Student: What surface does the binder cover on this pseudouridine synthase from a Gammaproteobacteria bacterium?

Target sequence: MKTVLIEQITQEINALASALSCQGLWTQATPSAQQLASREPFCIDTMTFEQWLQWVFIPQLSDLLKQPSFNGLPNHSDIHPIADYLLAAYPQDTQAITATIKKIDELLNQFTPTAETNA

Starting binder, a 64-residue minibinder: MSEIEKRREELRKLFRKMEEEIDKDPEAKKAYEKTDPRMGRIFAFFALGKIREEFHRRLEKLKQ

Structure prediction before any mutation:
């Protein structure tokens, strides 16, 4: 079960990177250390949403999935509603990006199929 | 301001509003501020159930 979920999340991470690249949203412009040190959700004060996906979310989630215990995996993942709101204003065709984020949310939430999701 | 920037600013204002609600609960505030900043703090935010629910309620209004 968990090995299959990890493989599925890894596949969706790769698909997310590909979807971003396909739309020209995967860049070579590395954020500064100050940008990466943001203490706000999504680094919203220092980065665009696609910069956060490329330089924060994808690398950090990939690293967490390599750990045997999955220490630090998110307890709840609700990125898709936020992605849908932000990306709807983009001129690019971001449907594959938001759909992939939705799948990642769903898979991550299977690691915590708990009563908390019923509150 | 572009529509993209407007939505980022509205979302940022919403996060600040939710942080005001967190400030009213000292235990929630300590937990939120102590959280490992990995992934830009968003997952600490998601872990605060009532705050997360109120956030999504307000976000849905912004989409209208």
């Amino acid at each position: 079960m968990k090995t299959v979920l990890i493989e599925q999340i890894t596949q969706e991470i790769n698909a997310l990177a590909s979807a971003l690249s396909c739309q020209g949203l995967w860049t070579q412009a590395t954020p500064s250390a100050q940008q990466l040190a943001s203490r706000e959700p999504f680094c919203i004060d220092t980065m665009t949403f696609e910069q956060w996906l490329q330089w924060v979310f994808i690398p950090q989630l990939s690293d967490l999935l390599k750990q045997p215990s999955f220490n630090g995996l998110p307890n709840h993942s609700d990125i898709h509603p936020i992605a849908d709101y932000l990306l709807a204003a983009y001129p690019q065709d971001t449907q594959a990006i938001t759909a992939t984020i939705k799948k990642i949310d769903e898979l991550l939430n299977q690691f915590t199929p708990t009563a908390e999701t019923n509150a | 301001m572009s529509e993209i920037e407007k939505r980022r600013e509205e979302l940022r204002k919403l996060f600040r509003k939710m942080e005001e609600e967190i400030d009213k609960d000292p235990e929630a505030k300590k937990a939120y501020e102590k959280t490992d900043p990995r992934m830009g703090r968003i997952f600490a935010f998601f872990a605060l159930g009532k705050i997360r629910e109120e956030f999504h309620r307000r976000l849905e209004k912004l989409k209208q």

Tutor: It covers a loop running from R39 to T48, a helical patch around F57, Q60 and L61, and a stretch from P74 to Y90. Binder helices 1, 3 and 4 make the contacts. All structures and binding effects here are model predictions, not experimental findings.

Student: With the starting binder as the baseline, what does R7→V + R8→W do?

Tutor: Predicted binding is much weaker. These helix 1 arginines hydrogen-bond to the target backbone, R7 at Y85 and R8 at I44 and M47. Their replacements offer only nonpolar packing, the pose shifts, and binder E3 and I4 leave target A89. The lost bonds may matter, but neither mutation is tested alone.

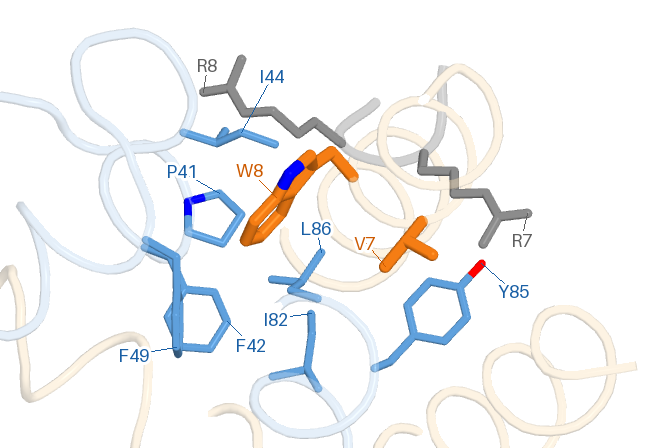
R7→V + R8→W near target F42, I44, Y85 and L86, with old side chains gray, new ones orange and target residues blue. In every panel, a dashed line is a polar contact in that particular model; the text counts only contacts that most of the models share.

Student: What about R41→D + R52→K?

Tutor: The pair scores level with the baseline. In helix 3, D41 removes a like-charge approach to target R39 but also a hydrogen bond to its backbone, which may be an even trade. In helix 4, K52 keeps the salt bridge to target D78.

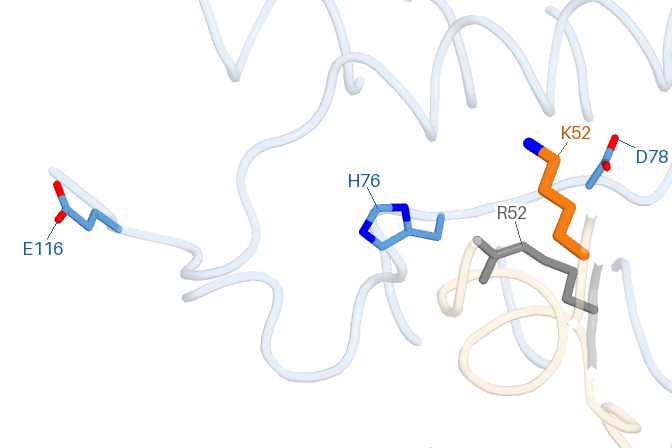
R52→K beside target H76 and D78.

Student: And F43→Y, in helix 3?

Tutor: Predicted binding is essentially unchanged. The ring still lies against target P74, S77 and I79, gaining a hydrogen bond to S77 and losing touch with F57. There seems to be room for a hydroxyl, but no net benefit.

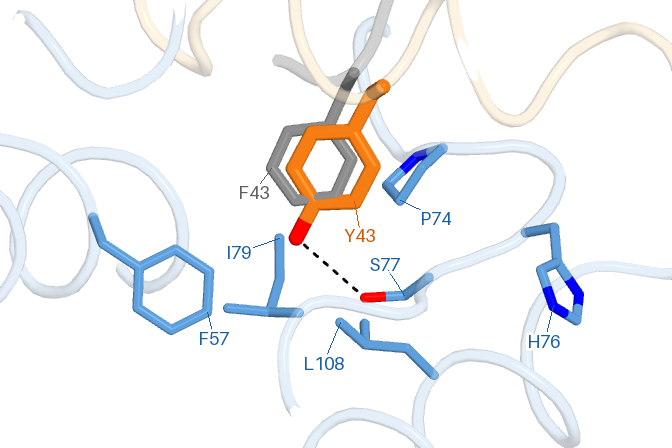
F43→Y among target F57, P74, S77 and I79.

Student: How does R41→K + F46→L fare?

Tutor: By the model, it is about as likely to bind. K41 behaves like the arginine. Binder F46, in helix 3, spans target H76 through I79 and also I82, while leucine reaches only D78, so that broad contact appears dispensable here.

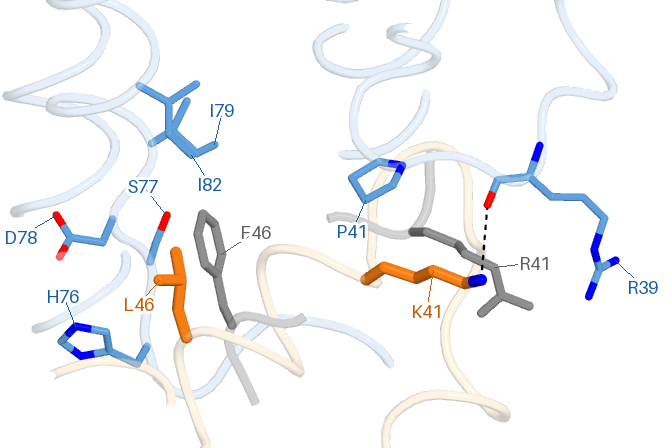
R41→K + F46→L with target R39, P41, D78 and I82.

Student: What happens with F45→K?

Tutor: The modelled interface holds steady. Neither side chain at this helix 3 position makes a lasting target contact, which probably explains why a charge is tolerated.

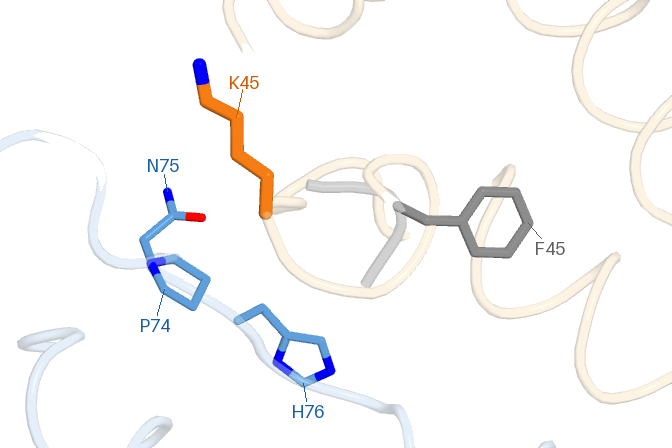
F45→K near target P74, N75 and H76.

Student: And changing two rings at once, F43→Q + F46→V?

Tutor: It scores about the same as the baseline. Q43 retains only target P74, and V46 only H76 and D78. Binder F15 and I42 pick up target I82 and I79 respectively, perhaps compensating for the lost packing.

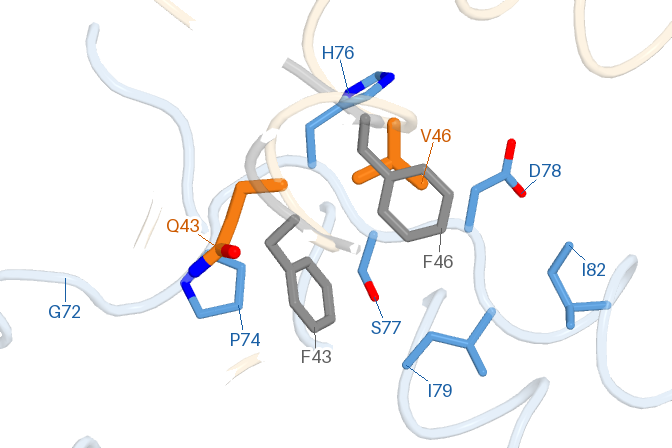
F43→Q + F46→V facing target P74, H76, D78 and I79.

Student: What comes of R8→H + E10→R?

Tutor: This design is predicted to bind better and becomes the baseline. H8 preserves the hydrogen bonds to the backbone of target I44 and M47 and adds packing against I44. Position 10 only grazes target Y85, before and after. A compact ring that can still hydrogen-bond plausibly suits this loop, but the charge reversal could also contribute.

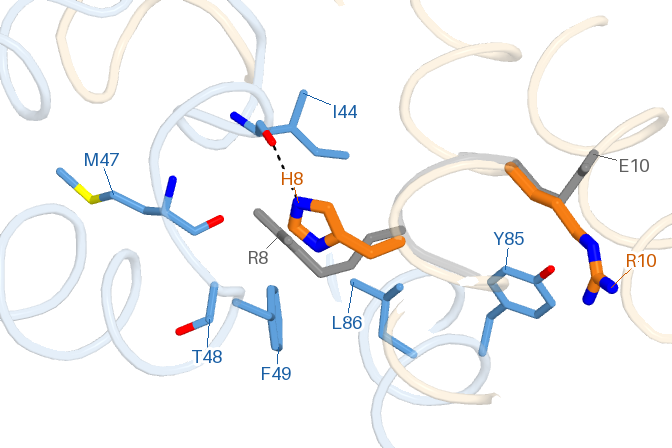
R8→H + E10→R with target I44, M47 and Y85.

Student: On that baseline, what does E19→D + F43→L do?

Tutor: The modelled interface deteriorates. D19, in helix 1, loses a faint contact with target P41, and L43 keeps P74 but gives up F57, S77 and I79. Glutamine lost the same contacts without penalty in an earlier round, so the missing ring is not a full explanation.

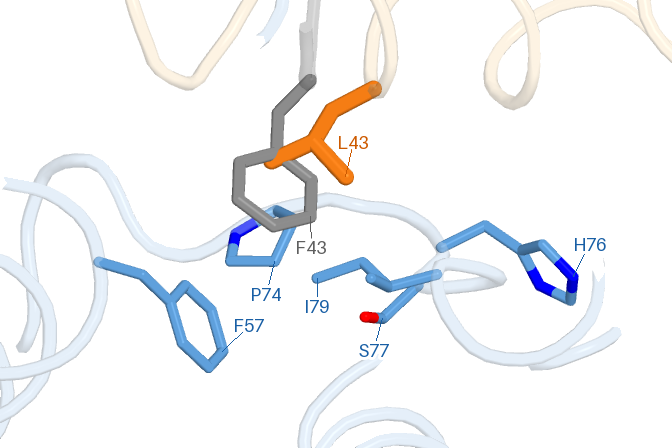
F43→L near target F57, P74, S77 and I79.

Student: What about M39→Q by itself?

Tutor: Predicted binding is weaker. Binder M39, in helix 3, rests against target F57, Q60 and L61, with a backbone hydrogen bond to Q60. Glutamine merely brushes target Q60 and G72. It is similar in length but polar, which suggests this patch prefers a hydrophobic side chain.

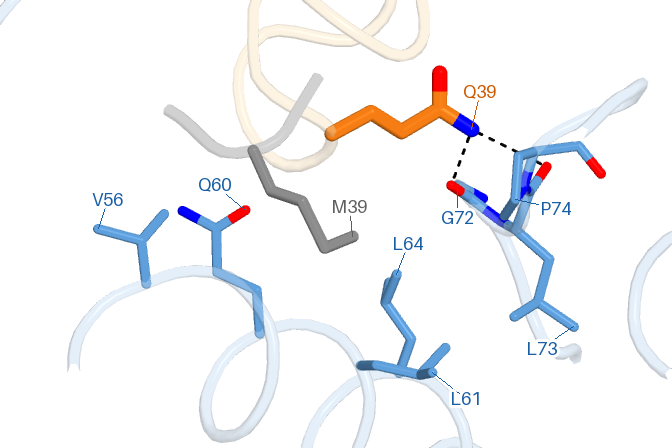
M39→Q beside target Q60, L61 and G72.

Student: And F43→N + H56→V?

Tutor: The pair scores below the baseline. N43 keeps target P74 and hydrogen-bonds to the N75 backbone, but sheds the ring's other contacts. In helix 4, H56 lies against target D78 and P81, whereas valine hardly reaches D78. Either loss could be responsible.

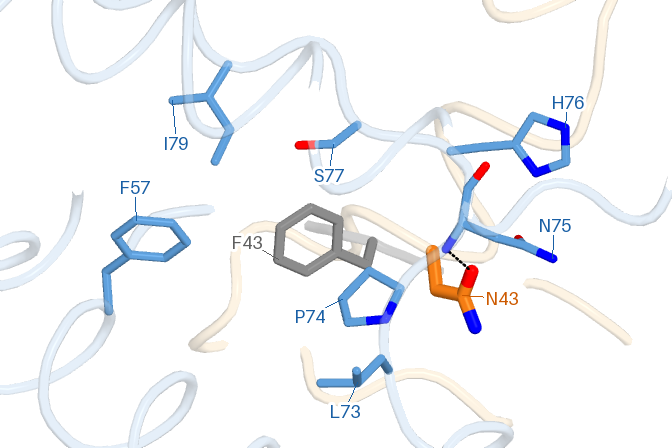
F43→N with target F57, P74, N75 and I79.

Student: How does F15→W + R52→E turn out?

Tutor: Predicted binding hardly moves. W15, in helix 1, stays on target P41 and F42 but leaves I44. E52 trades contact with target H76 for a like charge near D78. That ought to be unfavorable, so position 52 seems forgiving, unless new contacts from binder L11 and R38 mask a cost.

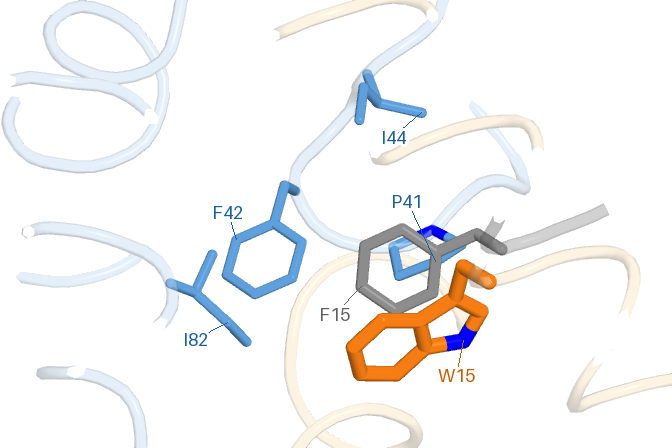
F15→W against target P41, F42 and I44.

Student: What does E3→V + M39→T give?

Tutor: A design less likely to bind, by the model. V3, in helix 1, touches target A89 as the glutamate does. The short T39 trades target F57, Q60 and L61 for L64 alone. That fits the glutamine result, although this round does not isolate it.

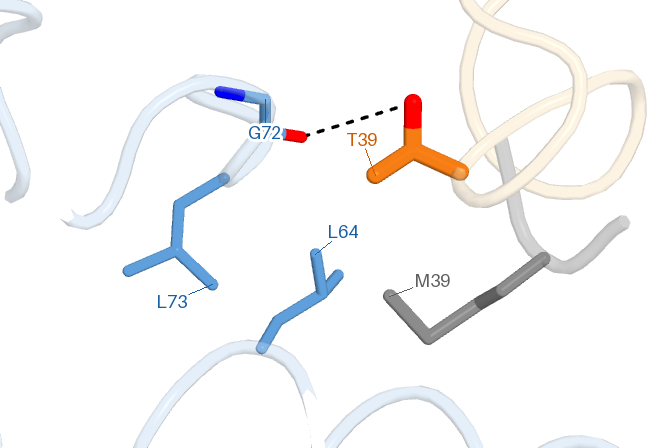
M39→T near target L64, G72 and L73.

Student: And F46→N + L59→V?

Tutor: It is predicted to bind worse. N46 touches only target H76. In helix 4, L59 packs against target P81, I82 and Y85, while valine reaches just P81. Since smaller residues at 46 are tolerated in earlier rounds, I suspect the shortened 59, though asparagine's polarity may also count.

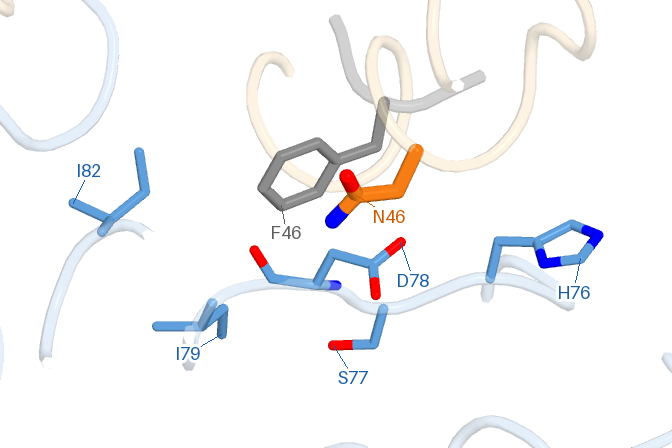
F46→N opposite target H76, D78 and I82.

Student: What happens with L11→H?

Tutor: The modelled interface deteriorates sharply. Binder L11, in helix 1, nestles against target I44 and L86. Histidine keeps both and adds F42 and I82, but all four are hydrophobic. Burying a polar ring without a hydrogen-bond partner probably costs far more than the added packing returns.

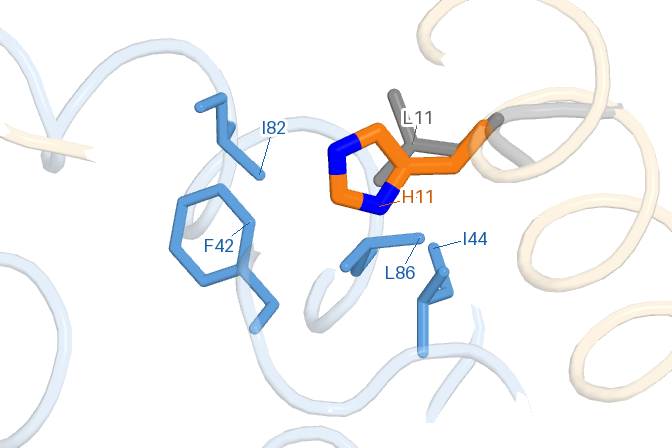
L11→H among target F42, I44, I82 and L86.

Student: What about A44→N, in helix 3?

Tutor: It scores above the baseline and replaces it, with H8 and R10 carried along. Neither residue at binder position 44 steadily touches the target. Elsewhere, binder M39 gains target P74, binder R41 hydrogen-bonds to the target R39 backbone, and binder F15 leaves target I44. The effect may be indirect, and the contacts do not settle it.

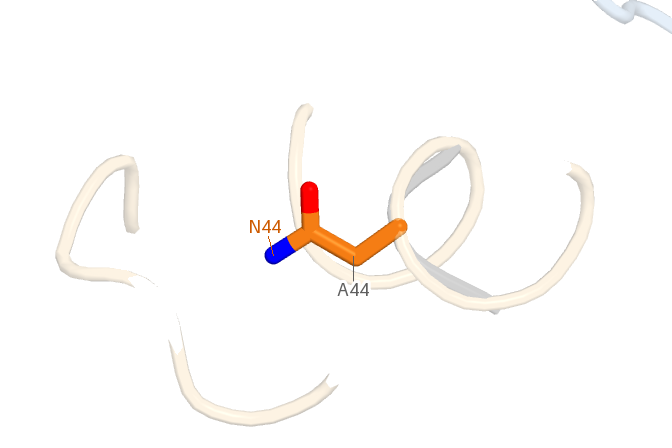
A44→N, with no target residue close enough to be drawn.

Student: From there, what does R16→K + M39→D do?

Tutor: Predicted binding is weaker. In helix 1, R16 forms a salt bridge with target E40, which lysine scarcely reaches. D39 has no steady target contact, and the pose shifts. A carboxylate seems ill suited to the patch methionine covers, but both losses may contribute.

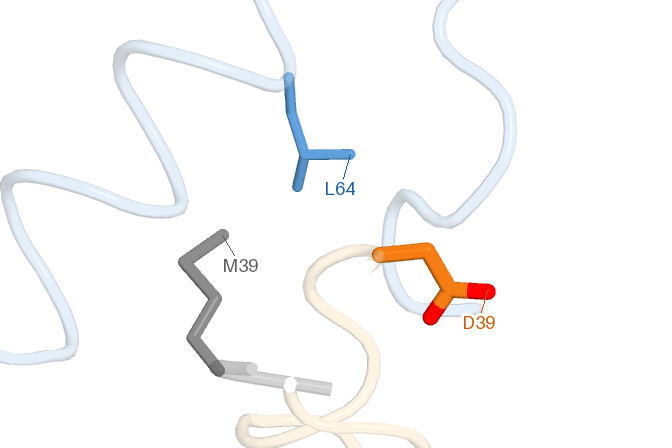
M39→D near target L64.

Student: And R16→K + M39→Q?

Tutor: By the model, this is also less likely to bind than the baseline. K16 again loses the bridge to target E40. Q39 keeps the backbone bond to target Q60, touches L64 and hydrogen-bonds to the G72 backbone, yet leaves F57, L61 and P74. Polar contacts apparently do not replace that packing, though K16 clouds the comparison.

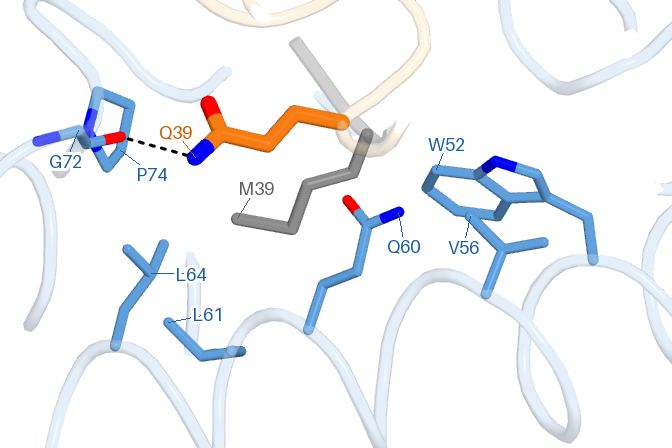
M39→Q with target Q60, L64 and G72.

Student: How does I4→Y + L59→Y fare?

Tutor: It scores far below the baseline. Y4, in helix 1, keeps target A89 and Y90 and adds T48, L86 and a hydrogen bond to the F49 backbone. Y59 bonds to the target P81 backbone but loses I82. The bulky rings may disturb the fit, as binder M39 loses its bond to target Q60, but the contacts do not explain so large a drop.

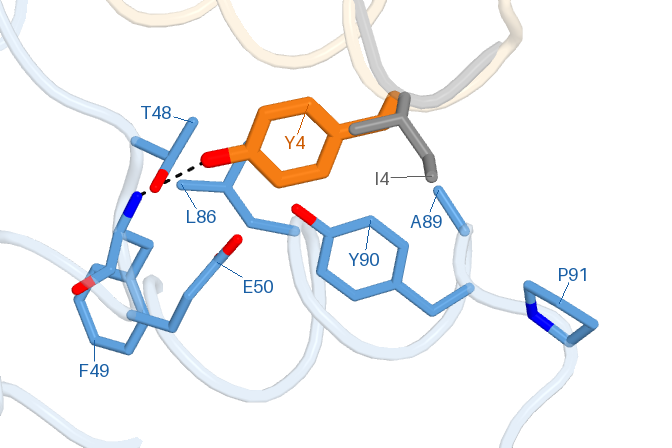
I4→Y among target T48, F49, L86, A89 and Y90.

Student: What about R38→K + F46→Y?

Tutor: It is predicted to bind worse. Binder R38, in a loop, only skims target Q60, while K38 forms backbone hydrogen bonds involving target L36 and W52. Y46 retains only target D78, and binder M39 loses target P74 and its bond to Q60. Leucine at 46 is tolerated with equally little contact, so the cause is unclear.

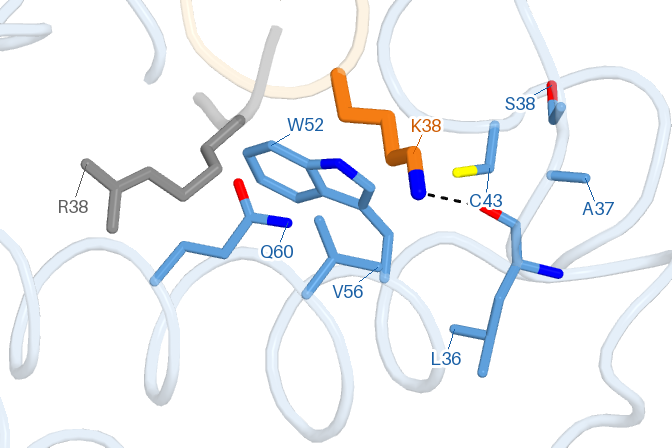
R38→K near target L36, W52 and Q60.

Student: Which design comes out best, and what does this target want from a binder?

Tutor: The best carries R8→H + E10→R + A44→N. It is predicted to bind better than the start, with a confidently modelled interface.

Final sequence: MSEIEKRHERLRKLFRKMEEEIDKDPEAKKAYEKTDPRMGRIFNFFALGKIREEFHRRLEKLKQ

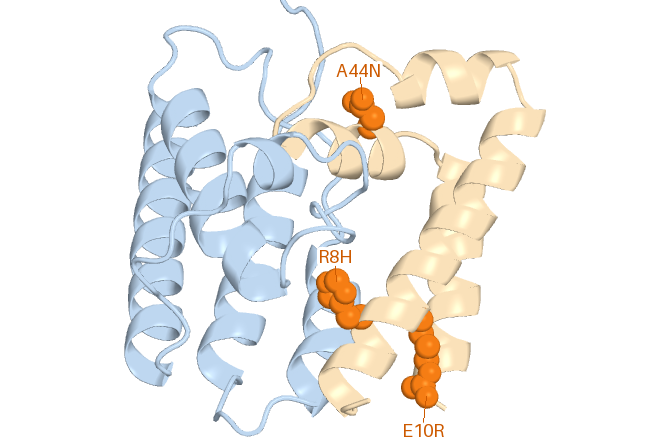
The final complex, with the target pale blue, the binder pale orange and side chains that differ from the start as orange spheres.

Tutor: The predictions most clearly favor two hydrophobic anchors: leucine at binder position 11 against target I44 and L86, and methionine at 39 against target F57, Q60 and L61. Paired mutations suggest, less firmly, keeping R7 and H8 for hydrogen bonds to the target backbone, R16 for target E40, and moderately sized aliphatic residues at 4 and 59, facing target A89 and Y85 respectively. R10 and N44 belong to the favored design without a clear contact explanation.

Binder positions 15, 41, 45 and 52 accept the changes tried, and the rings at 43 and 46 can be replaced in some combinations. The predictions argue against polar residues at 11 and 39, against swapping both 7 and 8 for hydrophobic residues, and against tyrosines at both 4 and 59, even where such changes add contacts.